The target is a blue (type 1) copper domain-containing protein. The site combines a stretch near its N-terminus with several loops of the copper domain, and the binder is a 67-residue minibinder built mainly of strands.

Target sequence: MARDNAVSRRTALKLTGAAASTALVAGCGGSGNGDGNGNGNGNGNGNGGGASEYEAEAGEEIMFSAQTSHWEGVSPSAIEGSENPTIVLSEGEEYTIGWNQGNGQPHNIEIVDSDDSVVNDLSTEQVSDEEPSDQTLTFTANSDMAEYVCRPHQTQMRGTLQVE

Starting binder: QKEIYYYNGKLFIIYGEIKEKGTFEKDNKTYKYVYYVDDRGYEYYAVFDEDNNYVSIFFADKEFKLV

The two are predicted to dock like this:
């Protein structure tokens, strides 16, 4: 079945409808901005003010803000403001990891192995809430776990889990 | 055939099945969009500017908003 016209019309309404027009009018001049500055490559920006590597206590809860450009540490206070920090875990201990601050774009959190496959179904539903309450994973750390990642922004929102 | 997109100067890769691609104009600027389903079953519109730089992604049941 050809979907072209129906999808295209629906797509046009979603991209250029009244709500979209209103948002862009508020943008004023539209092009501006512009300082695409710093396309620095390979810079680990783990310097927001928090530790770039944090050794978690057994049973600890680690929470982030989903910023699209990175996971930003929220708690514990040692990682507050850090960008994609490495979290050091002890194998066999239980932890909770998640995010409780968003920005309106779709996010979730997954724990993946070195092949980017989800470990033990540790994945949350993708949501666009700005203050989600159901975006945590409680898990027992094991040596297959390599990273925590936001699937929609998987090239930007990816941090290392170091299980020892 | 295949397009390359960027976010902050680094590759941004669409992972999934592309259902529709095209362009649209808003406030006299041309944007590109990709409507796709990721490998977890979620549907998105991803929006890029005419230089293929990331503008926004949103769930396909929502509407485009600049963030």
């Amino acid at each position: 079945m050809a979907r072209d016209n129906a999808v295209s019309r629906r797509t046009a309404l979603k991209l250029t409808g009244a709500a979209a027009s209103t948002a862009l009018v508020a943008g004023c001049g539209g092009s501006g901005n512009g300082d695409g500055n710093g396309n620095g490559n390979g810079n680990g920006n783990g310097n927001g003010g928090g530790a770039s590597e944090y050794e978690a206590e057994a049973g600890e809860e680690i929470m982030f803000s989903a910023q699209t450009s990175h996971w930003e540490g929220v708690s514990p206070s040692a990682i507050e403001g850090s960008e994609n920090p490495t979290i050091v875990l002890s194998e066999g201990e239980e932890y909770t990891i998640g995010w409780n601050q968003g920005n309106g774009q779709p996010h979730n959190i997954e724990i993946v192995d070195s092949d980017d496959s989800v470990v033990n179904d540790l994945s949350t539903e993708q949501v666009s809430d700005e203050e989600p309450s159901d975006q945590t994973l409680t898990f027992t750390a094991n040596s297959d776990m390599a990273e925590y990642v936001c699937r929609p922004h998987q090239t930007q929102m990816r941090g290392t889990l170091q299980v020892e | 055939q295949k397009e390359i997109y960027y976010y902050n100067g680094k590759l941004f890769i669409i992972y999934g099945e592309i259902k529709e691609k095209g362009t649209f104009e808003k406030d006299n600027k041309t944007y590109k969009y990709v409507y796709y389903v990721d490998d977890r079953g979620y549907e998105y519109y991803a929006v890029f500017d005419e230089d293929n730089n990331y503008v926004s992604i949103f769930f396909a049941d929502k509407e485009f908003k600049l963030v």

All structures and binding outcomes here are computed predictions, and none has been measured. Each trial edits the working design, meaning the best binder so far, and an edit is carried forward only where I say so.

Trial 1 is Lys26Tyr, which in the prediction looks like a worse binder than the working design. Lys26, on the binder's third strand, lies against the target's Leu24. With tyrosine there, the binder cannot be placed reliably on the target. A ring could in principle suit a leucine neighbour, so the contacts don't explain the loss.

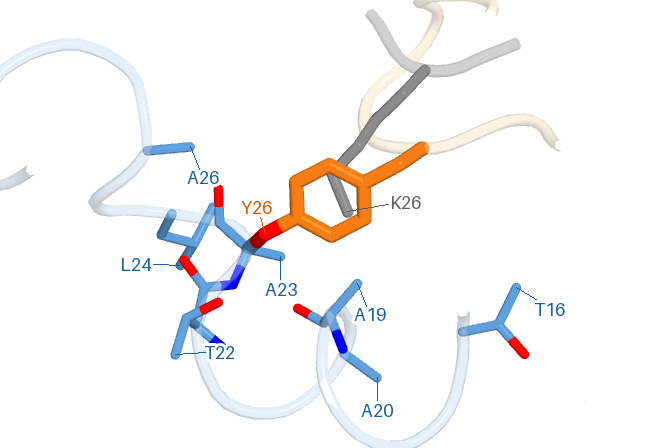
Lys26Tyr, with the old side chain gray, the new one orange, and target residues including Thr16, Ala23 and Leu24 blue. Throughout, dashed lines are the polar contacts of just the one model drawn; the discussion ignores those that don't recur across predictions.

With Asp38Met and Phe59Asn in trial 2, the binder is expected to bind less readily. Asp38 hydrogen-bonds to the target's Gln126, while Phe59 covers a target patch made of Pro106, Gln126, Val127 and Ser128. The variant has no dependable pose. Methionine is a poor hydrogen-bond partner and asparagine offers little nonpolar surface, so either edit could be responsible.

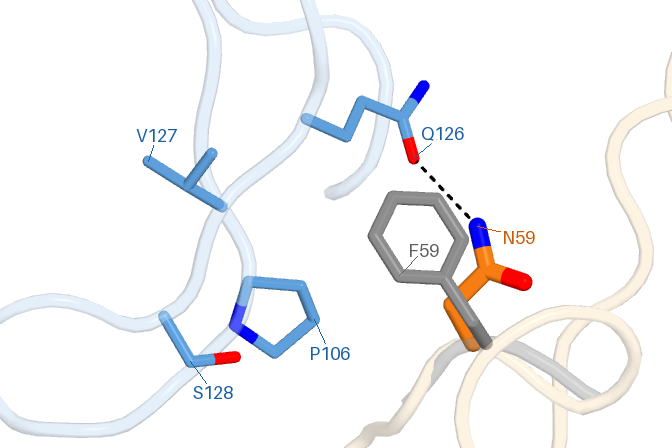
Phe59Asn beside the target's Pro106, Gln126, Val127 and Ser128.

Trial 3 sets Tyr42Thr plus Tyr54Leu against the working design: the variant is predicted to bind more weakly. Tyr42 rests on the target's Gln126 and hydrogen-bonds to its backbone. Tyr54 sits against target Thr68 and His153 and hydrogen-bonds to Gln105 and His153. No convincing complex forms, perhaps because threonine lacks the reach and leucine the hydroxyl.

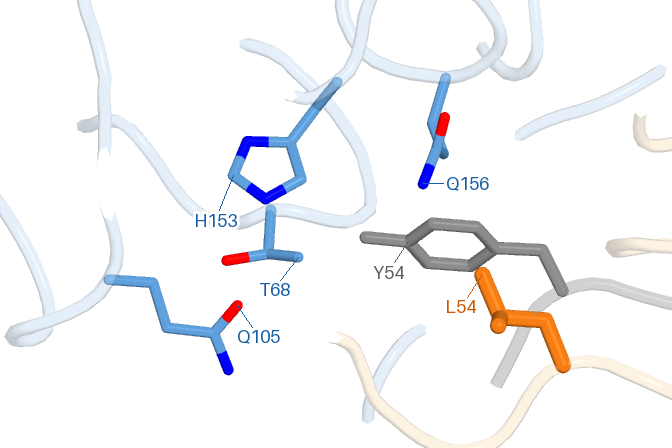
Tyr54Leu among the target's Thr68, Gln105, His153 and Gln156.

In trial 4, Phe59Ser probably leaves the binder holding on less tightly, going by the prediction. Serine is far too small to span the target patch from Pro106 to Ser128, and the binder's placement becomes uncertain. This edit comes alone, so it is direct evidence that the ring on the sixth strand matters.

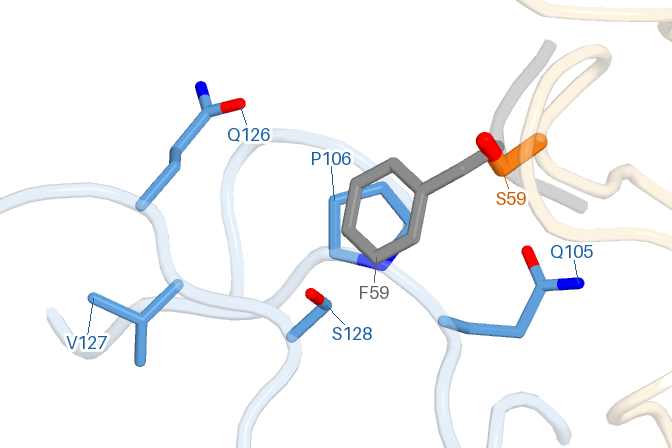
Phe59Ser with the target's Gln105, Pro106 and Gln126 to Ser128.

Trial 5 evaluates Phe59His, and this binder is computed to bind more weakly than the working design. Histidine still offers a flat ring to the target's Pro106 and Val127, yet no trustworthy pose emerges. It is smaller and more polar than phenylalanine, which suggests that flatness alone is not enough.

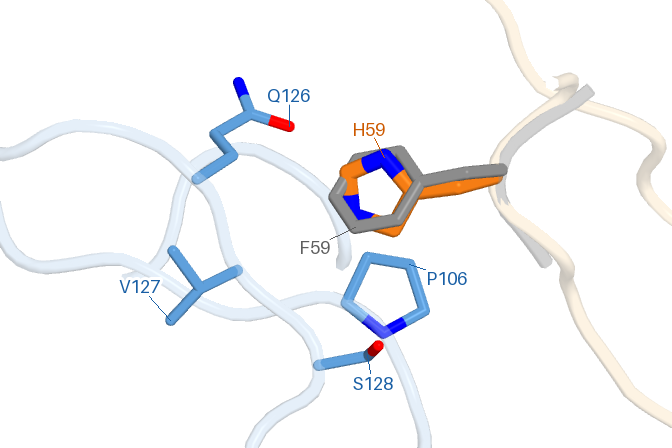
Phe59His laid onto the earlier pose, near target Pro106 and Gln126 to Ser128.

The Tyr44Leu variant in trial 6 looks, as modelled, like a far better binder than the working design. Tyr44, on the fifth strand, contacts the target's Pro106 and Pro152 and hydrogen-bonds to Gln126. Leucine keeps only the Pro106 contact, but the pose shifts and binder Ile57 gains a backbone hydrogen bond to target Gln105. The smaller side chain may let the sheet settle more comfortably, even at the cost of its own contacts. Tyr44Leu is carried forward.

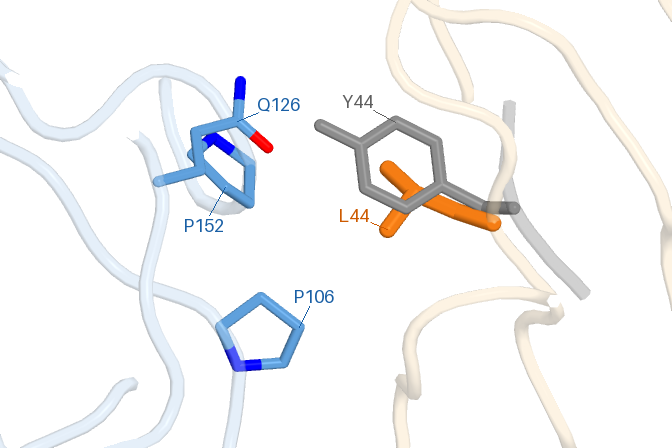
Tyr44Leu with the target's Pro106, Gln126 and Pro152.

Trial 7 adds Ser56Asn and Phe59Leu, and the binder is now predicted to bind far less readily. Ser56 only grazes the target's Gln105, whereas Phe59 still covers its patch around target Pro106. The variant cannot be positioned with confidence. I suspect that leucine, though nonpolar, cannot replace the ring's broad face, but Ser56Asn may contribute.

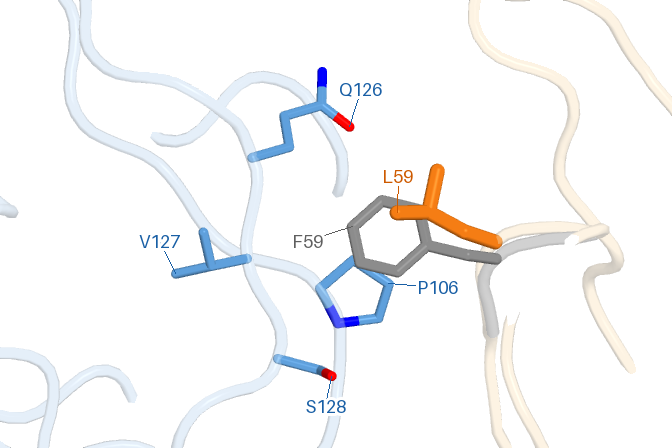
Phe59Leu overlaid on the earlier pose, with target Pro106 and Gln126 to Ser128.

Trial 8 compares Arg40Val plus Asp61Tyr with the working design: modelled binding is far weaker. Both positions are in binder loops. Arg40 forms a salt bridge with the target's Glu110 and lies against its Arg151 despite the like charge, while Asp61 just brushes target Lys14. No reliable pose remains. Valine removes the repulsion along with the salt bridge, which may be a poor trade, though the bulky tyrosine could also hurt.

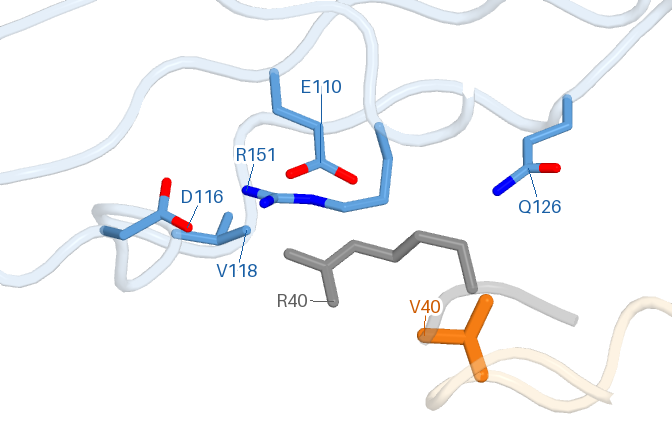
Arg40Val near the target's Glu110, Asp116, Val118 and Arg151.

In trial 9, Phe59Ile with Asp61Trp is expected to leave the binder far less tightly bound. A branched side chain replaces the ring over target Pro106, and a large indole replaces the acid near target Lys14. Either could spoil the fit, and the variant's placement is too uncertain to tell which.

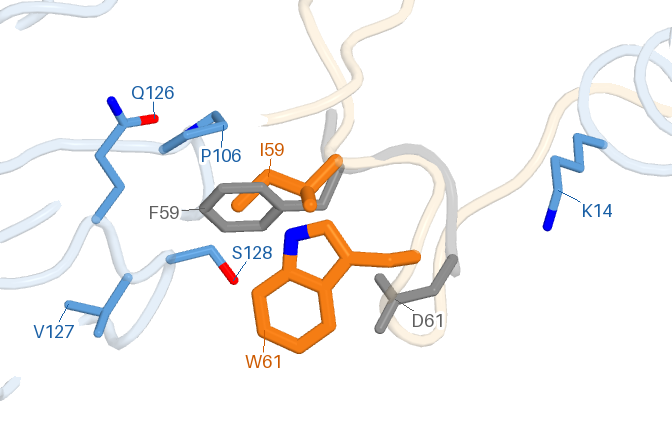
Phe59Ile and Asp61Trp laid onto the earlier pose, with target Lys14, Pro106 and Gln126 to Ser128.

Trial 10 tests Arg40Ile with Phe59Ile, giving far weaker computed binding than the working design. Isoleucine can neither pair with the target's Glu110 nor present a flat face to its Pro106 patch, and no clear binding mode appears. Asp61 is intact this time, but the two edits still cannot be judged separately.

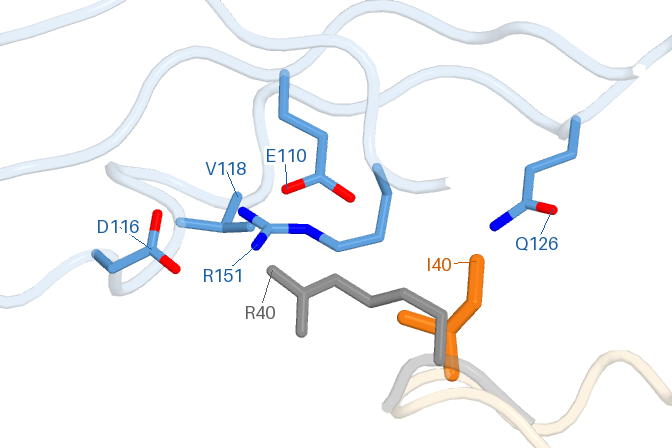
Arg40Ile overlaid on the earlier pose, near target Glu110, Gln126 and Arg151.

Trial 11 is Tyr33Asn, which is predicted to be neither a better nor a worse binder than the working design. Tyr33, on the fourth strand, leans on the target's Thr11 and Leu15, whereas asparagine makes no lasting contact. The pose shifts, dropping the hydrogen bond from binder Glu20 to target Thr11 and the backbone bonds from binder Ala60 and Phe64 to target Lys14. The contacts don't explain why this costs so little. The edit is not kept.

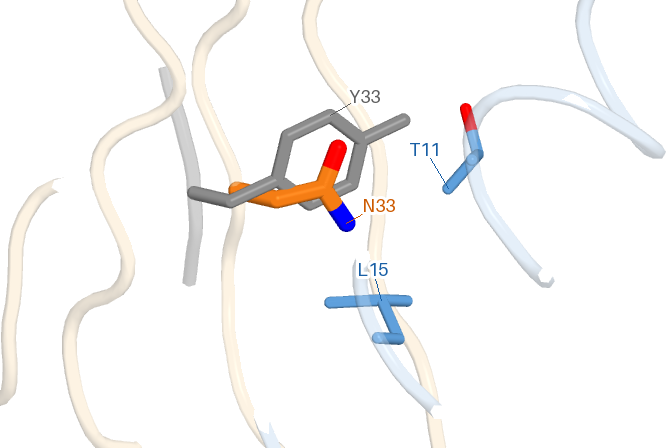
Tyr33Asn beside the target's Thr11 and Leu15.

With Asp27Ile in trial 12, the modelled binder engages the target far less readily. Asp27 sits in a loop against the target's Gly30, and the variant has no credible pose. That modest contact hardly accounts for the loss. Aspartate often suits turns that isoleucine fits poorly, so the damage may be to the binder's own loop.

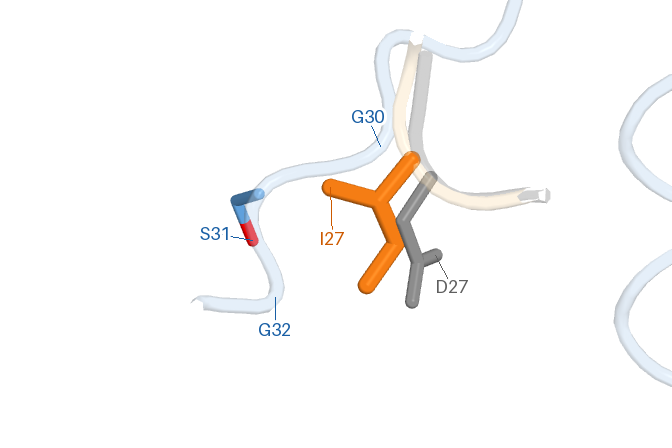
Asp27Ile laid onto the earlier pose, by target Gly30, Ser31 and Gly32.

Trial 13 puts Tyr42Leu against the working design: predicted binding is far weaker. Tyr42 now hydrogen-bonds to the target's Glu125 as well as the Gln126 backbone, with its ring resting on Gln126. Leucine's side chain can make no such bonds, a likely reason the pose becomes unreliable. The same substitution helped at position 44 of this strand, so each tyrosine needs judging in its own surroundings.

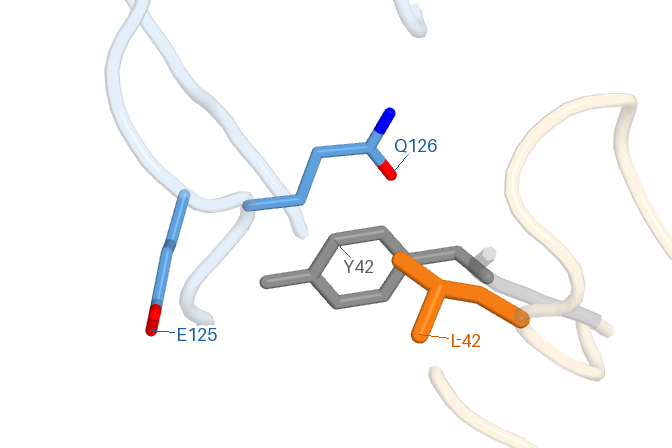
Tyr42Leu with the target's Glu125 and Gln126.

In trial 14, Phe24Tyr with Lys26Tyr probably tightens binding, according to the prediction. Beforehand, Phe24 rests on the target's Leu15, and Lys26 only skims Leu15 and Thr16. In the shifted pose, Tyr24 lies along target Arg10, Thr11 and Ala12, and Tyr26 meets target Leu24. The target's Arg10 gains a salt bridge with binder Glu20 and a backbone hydrogen bond with binder Glu25, while binder Tyr31 reaches target Ala26. In exchange, binder Glu20 and Tyr33 let go of target Thr11, and binder Leu11 loses a backbone hydrogen bond to target Gln156.

The tyrosines seem to help the N-terminal stretch lie along the third strand. Lys26Tyr alone hurt the starting design, so either it depends on context or Phe24Tyr supplies the gain. Both edits are carried forward.

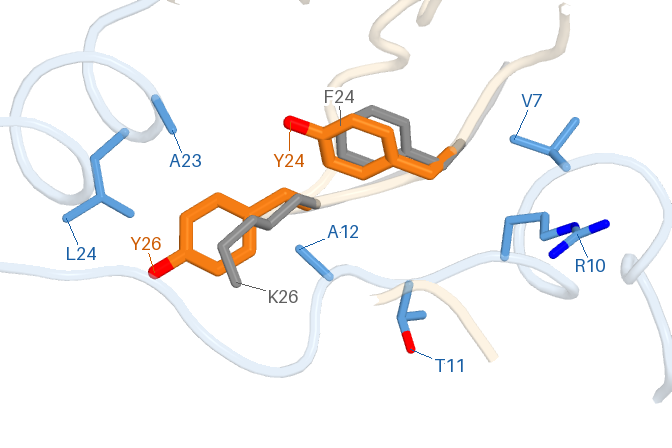
Phe24Tyr and Lys26Tyr, with the old binder laid onto the new pose, near target Arg10 to Ala12 and Leu24.

Trial 15 pairs Tyr7Gln with Phe59Asn, and the computed variant looks like a far worse binder than the working design. Tyr7, on the first strand, nestles against the target's Thr68, Ser69 and Gln156 and hydrogen-bonds to the Ser69 backbone. With amides replacing this ring and Phe59, no firm pose is found. Losing Phe59 has already hurt by itself, so Tyr7's share is unknown.

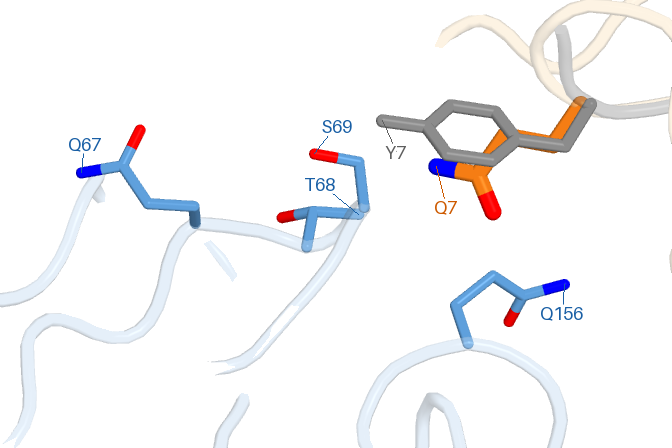
Tyr7Gln overlaid on the earlier pose, with target Gln67, Thr68, Ser69 and Gln156.

After Tyr26Leu and Lys29Met in trial 16, the binder is expected to bind less readily. Leu26 gives up the target's Leu24 and only brushes its Thr16, while position 29 has no persistent contact before or after. The pose shifts, and the binder loses Glu20's salt bridge to target Arg10 and Tyr24's contacts with target Arg10 and Ala12. That points toward position 26, without isolating it.

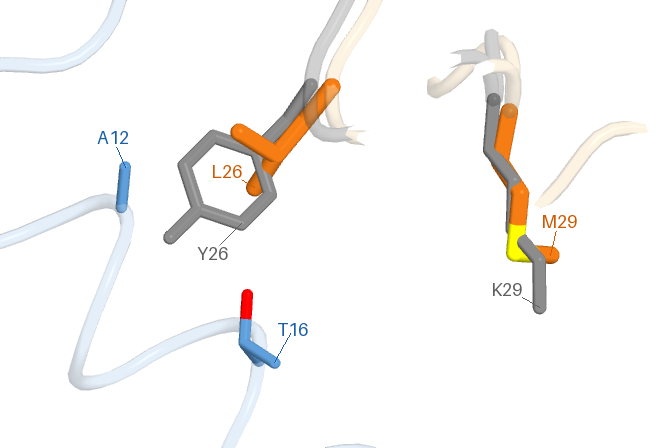
Tyr26Leu and Lys29Met, with the old binder laid onto the new pose, near target Ala12 and Thr16.

Trial 17 weighs Tyr54Ser plus Ser56Gln against the working design: modelled binding is far weaker. Tyr54 fits among the target's Thr68, Gln105 and His153, whereas Ser54 makes only glancing contact with target Ser21, in a different pose. Position 56 grazes target Gln105 either way. Losing the tyrosine's ring and hydrogen bonds is the likelier cause.

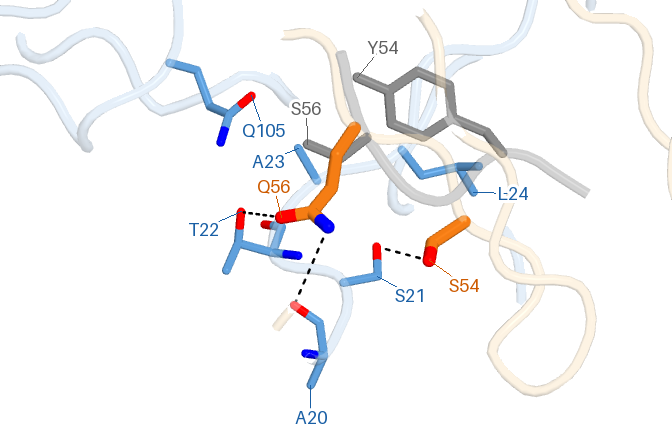
Tyr54Ser and Ser56Gln, with the old binder laid onto the new pose, near target Ala20 to Leu24 and Gln105.

In trial 18, Ile57Met is predicted to leave the binder far less tightly bound. Both side chains touch the target's Pro106, but the pose moves. Binder Phe12, Tyr24 and Tyr26 pick up target His153, Leu15 and Thr16 respectively, while Glu20's salt bridge and Tyr24's hold on target Arg10 and Ala12 disappear. Branched isoleucine may brace the sixth strand in a way flexible methionine cannot.

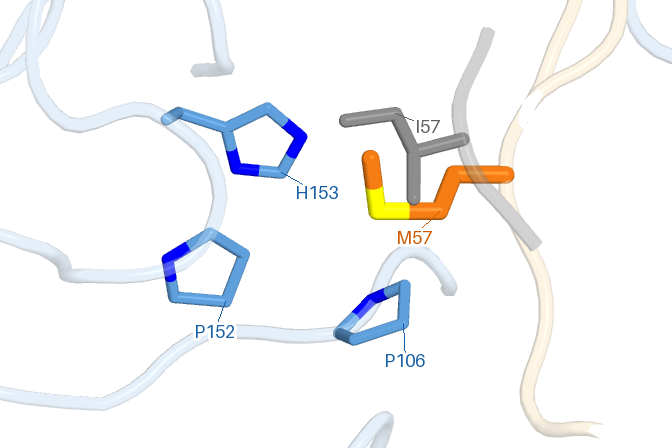
Ile57Met with the target's Pro106, Pro152 and His153.

The best design overall comes from trial 14 and carries Phe24Tyr, Lys26Tyr and Tyr44Leu. It is predicted to bind far better than the start, with a confidently modelled interface.

Final binder: QKEIYYYNGKLFIIYGEIKEKGTYEYDNKTYKYVYYVDDRGYELYAVFDEDNNYVSIFFADKEFKLV

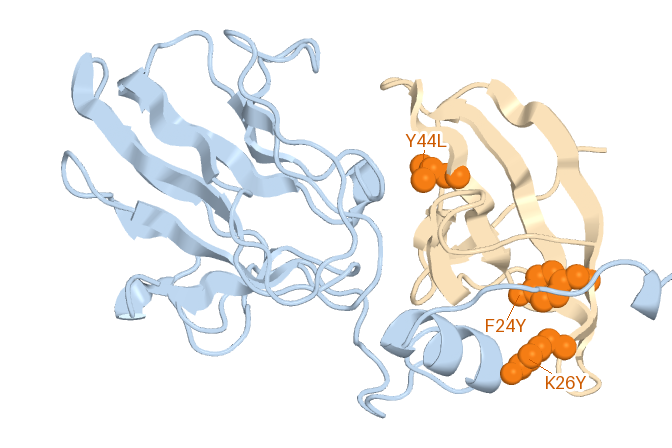
The whole final complex, with the target pale blue, the binder pale orange, and the Phe24Tyr, Lys26Tyr and Tyr44Leu side chains as orange spheres.

Against the copper domain, the predictions favor a binder with phenylalanine at 59 over the target's Pro106 patch, isoleucine at 57, a hydrogen-bonding tyrosine at 42 facing target Glu125 and Gln126, and leucine in place of tyrosine at 44. The binder's Tyr7, Asp38, Arg40 and Tyr54 also look worth keeping, though each was changed only alongside another residue.

Against the N-terminal stretch, they favor tyrosines at binder positions 24 and 26 together, with Glu20 paired to target Arg10. The binder's tail adds strand-like backbone hydrogen bonds, from Glu63, Lys65 and Val67 to the target's Leu15, Leu13 and Thr11 respectively.

They argue against small or polar residues at binder position 59, and less directly against aliphatic ones there. They also disfavor leucine at 42, isoleucine at 27 and methionine at 57, so a nonpolar side chain is no safe default on this target: it needs the shape to fit, and it should not displace a useful polar contact.